# Minibinder designs against a bacterial nuclear transport factor 2 family protein

Target sequence: MPAGSTEGAVIDRLFIGLEHGDVGAAVACLTDAATIWHSFDRVVHDVDSIRADWERLVAGSSLRRVTDVRRAPIPTGFVQQHLMTVHTRTGARLAWPACIVVRIEDGRIARLDEYLDRAGHFIPVEDSRTTPGLEPIDRSARTDGAAPDPIPR

Starting minibinder: MELEIKRVKLKNGNEYYVWIEKIGSSSPPIVGIIPAKSADDEDDIEFDESIKFVALNSDDPDEFDAEDVELDGKEVDLNELIKEFYKQ

All structures and binding outcomes here were computed, and none was checked by experiment.

## The binder's loops

The first design carried S26I, and predicted affinity rose. In a binder loop, Ser26 had rested against the target's Trp96 and hydrogen-bonded to its Glu114. Isoleucine gave up that bond, kept Trp96 and also reached the target's Phe40 and Leu116, so a branched hydrocarbon probably suited this nonpolar patch better than a small hydroxyl. The binder shifted as well: its Ser25 met the target's Phe40, its Ser27 lost a backbone hydrogen bond to Arg118, and its Pro28 left Phe122. This design became the running best.

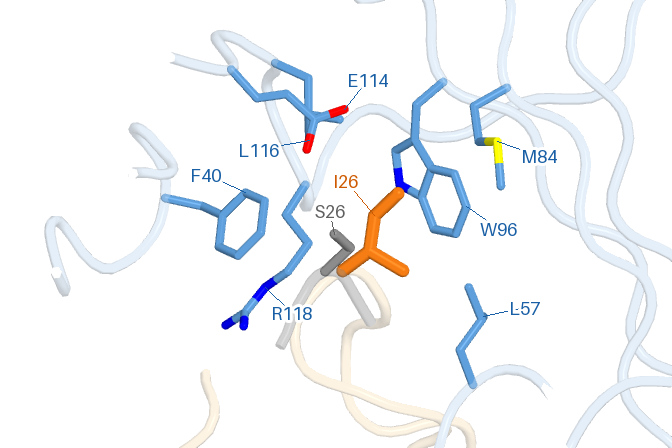
S26I near the target's Phe40, Trp96, Glu114 and Leu116, with the old side chain gray, the new one orange and target residues blue. Throughout, dashed lines are the polar contacts of just the one model drawn; the text follows the consensus of the predictions, so the two can differ.

With E67D added to the running best, predicted affinity held level. The binder's loop residue Glu67 had only grazed the target's Arg142, and the shorter aspartate made no lasting contact. That marginal encounter seemed to contribute little, and the replacement was not kept.

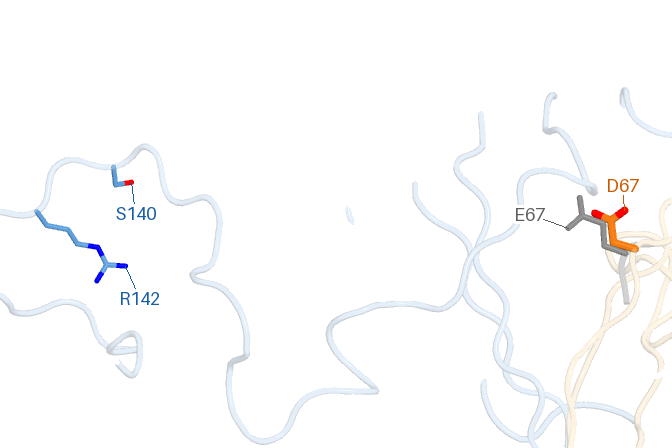
E67D with the target's Ser140 and Arg142.

E49M also left predicted affinity about the same. Neither glutamate nor methionine at this binder loop position engaged the target consistently. Although the pose moved, the new hydrophobic side chain found no partner, and Glu49 stayed.

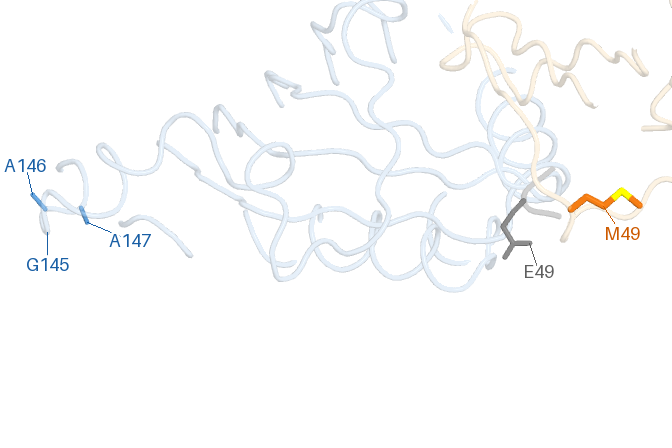
E49M with the target's Gly145, Ala146 and Ala147.

The next design, S25A, brought no real change in predicted affinity. The binder's Ser25 had touched the target's Phe40, made backbone hydrogen bonds with Asp53 and Arg118, and formed a further hydrogen bond to Asp53. In a shifted pose, alanine preserved everything except that last bond, suggesting that the main chain mattered more here than the hydroxyl. The running best kept its serine.

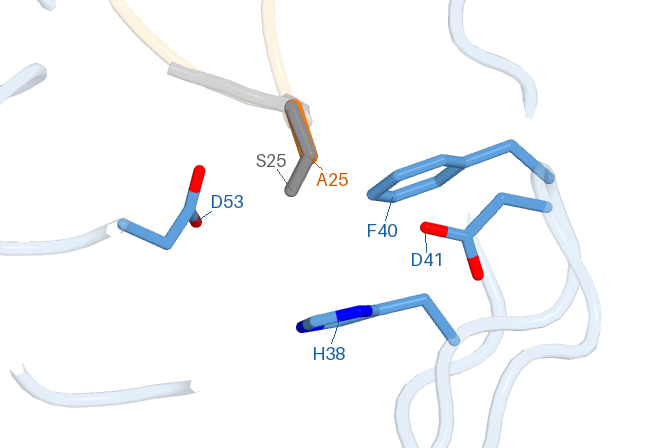
S25A among the target's His38, Phe40, Asp41 and Asp53.

## The surfaces around the target's Thr90 and Trp96

Predicted affinity fell sharply with E21K. On the binder's second strand, Glu21 had lain against Thr90 in a target loop and hydrogen-bonded to it. With lysine, the complex could not be modelled reliably, so there were no new contacts to interpret. One plausible cause was the exchange of a carboxylate, which accepts hydrogen bonds, for a positive group that donates them.

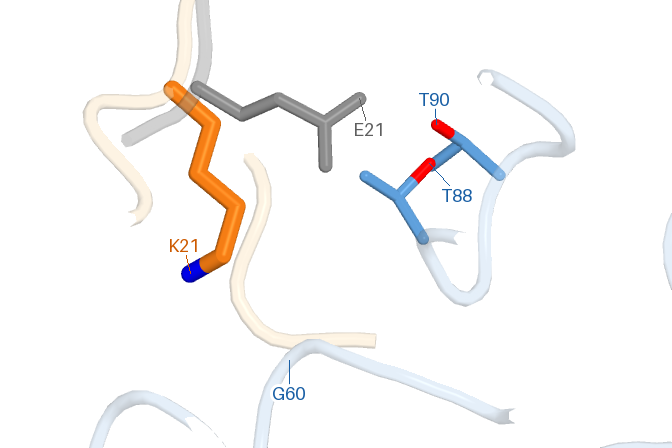
E21K laid onto the earlier design's pose, with the target's Gly60, Thr88 and Thr90.

E21T likewise produced a large fall in predicted affinity, again without a dependable placement of the binder. Threonine is neutral, so an added positive charge could not account for both results. Its short side chain can form hydrogen bonds, but it may have lacked the reach and charge that glutamate offered the target's Thr90.

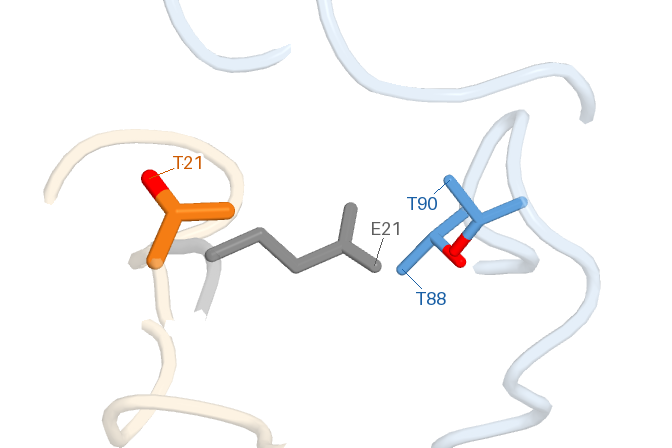
E21T laid onto the earlier design's pose, with the target's Thr88 and Thr90.

When F53L was tried, predicted affinity fell. Phe53, on the binder's fourth strand, had covered the target's Thr90, Gly91 and Ala92. Leucine retained Gly91 and Ala92 but no longer reached Thr90. Both side chains are hydrophobic, so the breadth of the flat ring was probably what fitted this stretch of small residues.

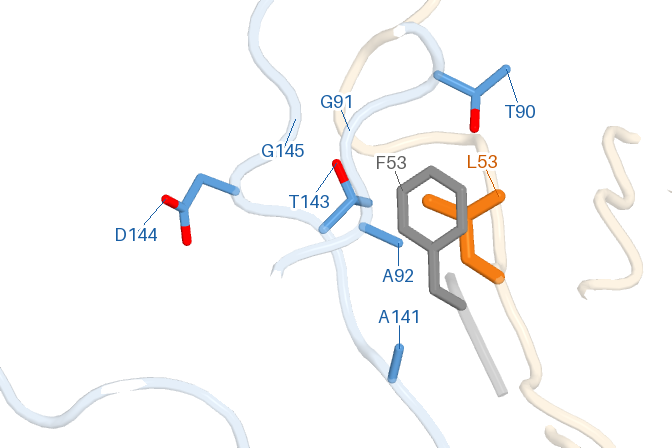
F53L beside the target's Thr90, Gly91 and Ala92.

I26D lowered predicted affinity. The binder's Ile26 had nestled among the target's Phe40, Trp96 and Leu116. In an altered pose, aspartate still touched Trp96 and Leu116, but it lost Phe40 and brought a negative charge close to the target's Glu114. Repulsion and the cost of stripping water from a carboxylate were likely penalties, consistent with isoleucine's earlier advantage over polar serine.

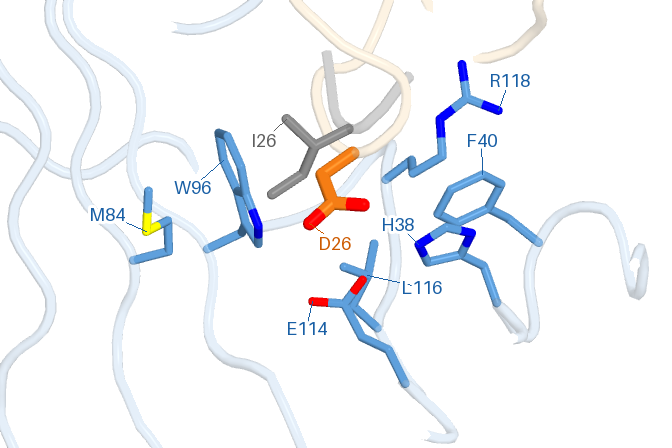
I26D among the target's Phe40, Trp96, Glu114 and Leu116.

For L3A, predicted affinity fell too. Leu3, in a loop near the binder's N-terminus, had only brushed the target's Thr90, and alanine had no persistent contact. The binder moved, separating its Trp19 from Thr90 and its Ser25 from the target's Phe40. Leucine may therefore have helped indirectly, by supporting the residues that met the target.

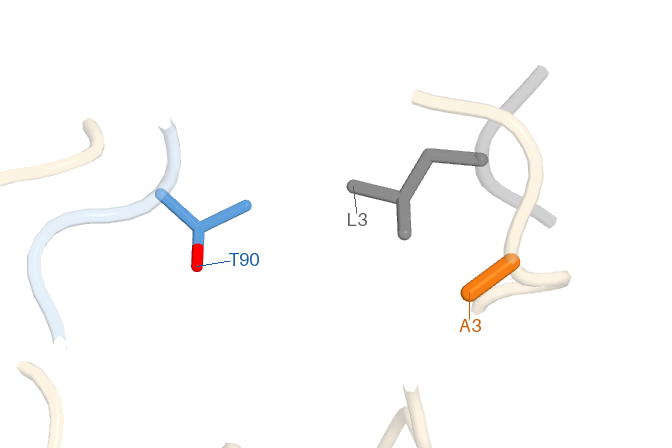
L3A with the target's Thr90.

The design with E21R showed a steep fall in predicted affinity, and its binding arrangement was too uncertain to describe. Arginine is long and polar, but its side chain donates hydrogen bonds and could hardly reproduce glutamate's interaction with the target's Thr90. Taken with lysine and threonine, it suggested that the binder needed a carboxylate with sufficient reach at this position. None of these replacements was carried forward.

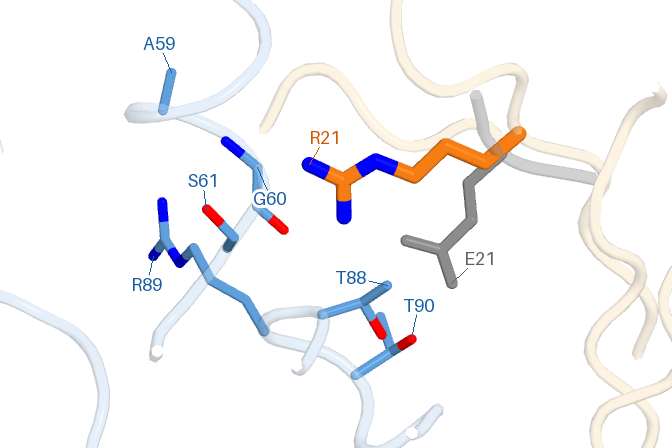
E21R laid onto the earlier design's pose, with the target's Gly60, Thr88, Arg89 and Thr90.

## Near the target's Asp53, Arg118 and Arg142

G24R made predicted affinity fall a long way. The binder's loop residue Gly24 had been in faint contact with Asp53, Arg56 and Leu57 on a target helix. Arginine formed salt bridges with the target's Asp53 and Glu114 and leaned on Leu57. However, the pose changed: the binder's Ile26 gained the target's His38, while its Ser25 lost both Phe40 and the backbone hydrogen bond to Arg118. The loop probably depended on glycine's small size or flexibility, and the new salt bridges did not compensate for disturbing it.

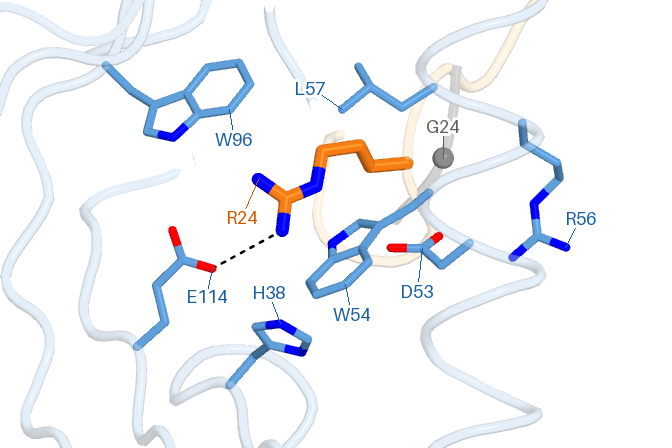
G24R near the target's Asp53, Arg56, Leu57 and Glu114.

Predicted affinity was essentially unchanged by K22Q. Lys22, on the binder's second strand, had placed its positive charge near the target's Arg118, whereas neutral glutamine just skimmed that residue. Removing the like charge brought no evident benefit, perhaps because the repulsion had been weak. Lysine was retained.

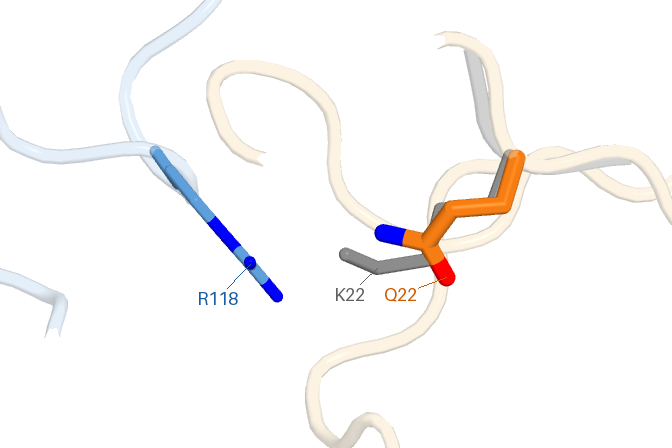
K22Q beside the target's Arg118.

D68L neither raised nor lowered predicted affinity appreciably. This binder loop position had no stable contact with the target as either aspartate or leucine. As the pose shifted, the binder's Phe53 gained the target's Phe122 and its Ser25 lost Phe40. These changes may have offset each other or simply mattered little, and the running best still carried only S26I.

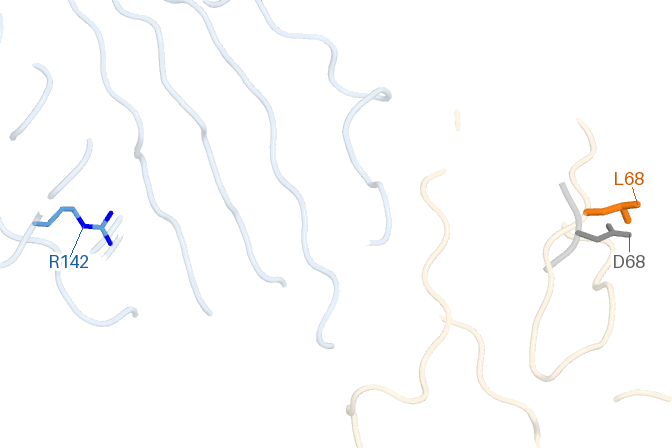
D68L with the target's Arg142.

## The binder's fourth strand

With F53S, predicted affinity fell. Where the binder's phenylalanine had spanned the target's Thr90, Gly91 and Ala92, serine managed only a glancing touch on Ala92. As with leucine, a smaller side chain covered less of the target loop, which supported the inference that a broad ring was useful here. Phe53 stayed.

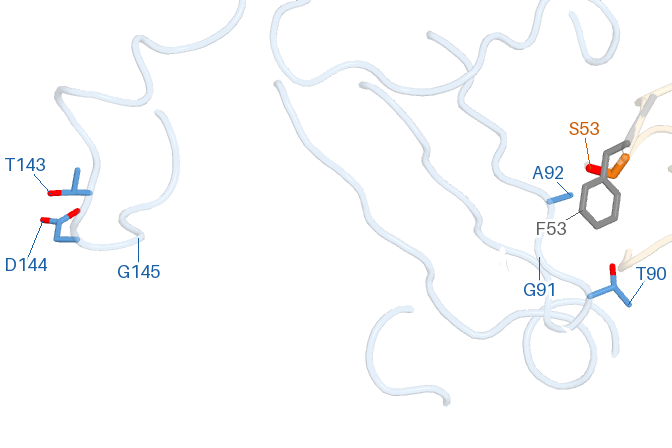
F53S beside the target's Thr90, Gly91 and Ala92.

Predicted affinity rose with A55R. The binder's Ala55 had touched the target's His121. Arginine instead lay against the target's Leu94, Ala119 and Phe122 and hydrogen-bonded to the backbone of Ala119 and Gly120. Both parts of the side chain seemed useful, with the hydrocarbon stem suiting the nonpolar residues and the guanidinium tip suiting backbone carbonyls.

The pose also adjusted, which may have contributed. The binder's Trp19 gained a hydrogen bond to the target's Thr90, and its Ser27 met Trp96 and recovered the backbone hydrogen bond to Arg118, while its Ile26 lost Phe40. The replacement was kept in the running best.

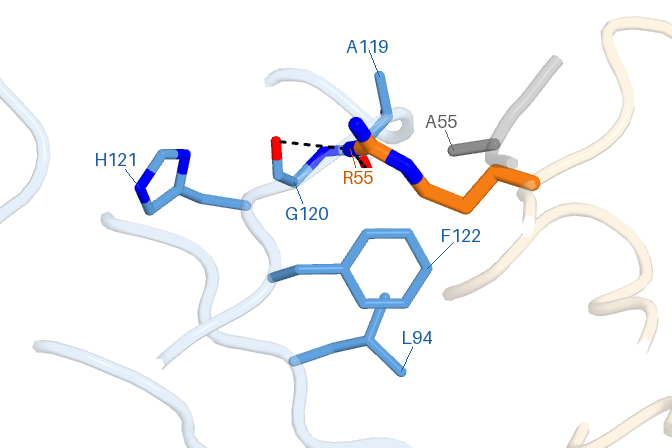
A55R among the target's Leu94, Ala119, Gly120, His121 and Phe122.

## The complex as a whole

The best design overall was S26I+A55R. Its predicted affinity was far above that of the starting binder, and its interface was modelled with confidence.

Final sequence: MELEIKRVKLKNGNEYYVWIEKIGSISPPIVGIIPAKSADDEDDIEFDESIKFVRLNSDDPDEFDAEDVELDGKEVDLNELIKEFYKQ

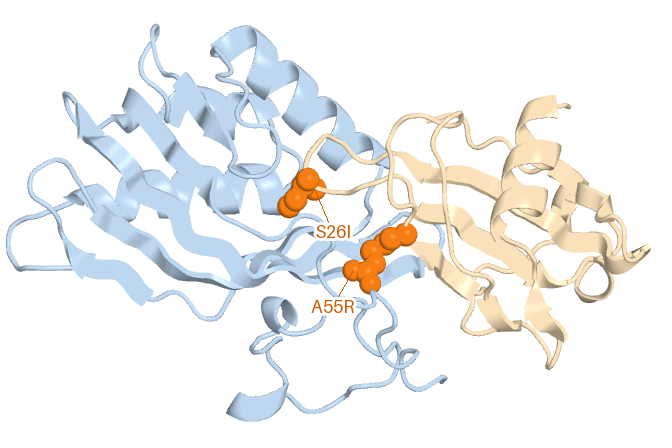
The whole final complex, with the target pale blue, the binder pale orange and the side chains that differ from the start as orange spheres.

## What this target wants from a binder

Around the target's Thr90, the predictions favored glutamate at binder position 21 and a broad aromatic ring at 53. In the final model, Glu21 hydrogen-bonded to the target's Thr88 and Thr90, and Phe53 covered Thr90 through Ala92 and reached Phe122. The binder's Trp19 and Phe47 also met Thr90, though neither was varied, and Leu3 appeared to give indirect support.

At the target's Trp96 and Leu116, the predictions favored a hydrophobic side chain at binder position 26, preceded by glycine at 24 and a small residue at 25 that preserved the backbone hydrogen bonds to Asp53 and Arg118. Arginine was preferred to alanine at binder position 55, where it combined nonpolar contact with hydrogen bonds to the target's backbone at Ala119 and Gly120. The binder's Ile23, Pro28, Ile30 and Asp59, the last in a salt bridge with the target's Arg118, also belonged to the interface but were not tested.

The predictions argued against lysine, arginine or threonine at binder position 21, smaller side chains at 3 or 53, a negative charge at 26, and arginine at 24 despite its salt bridges. The replacements tried at 22, 49, 67 and 68 made little difference to predicted affinity.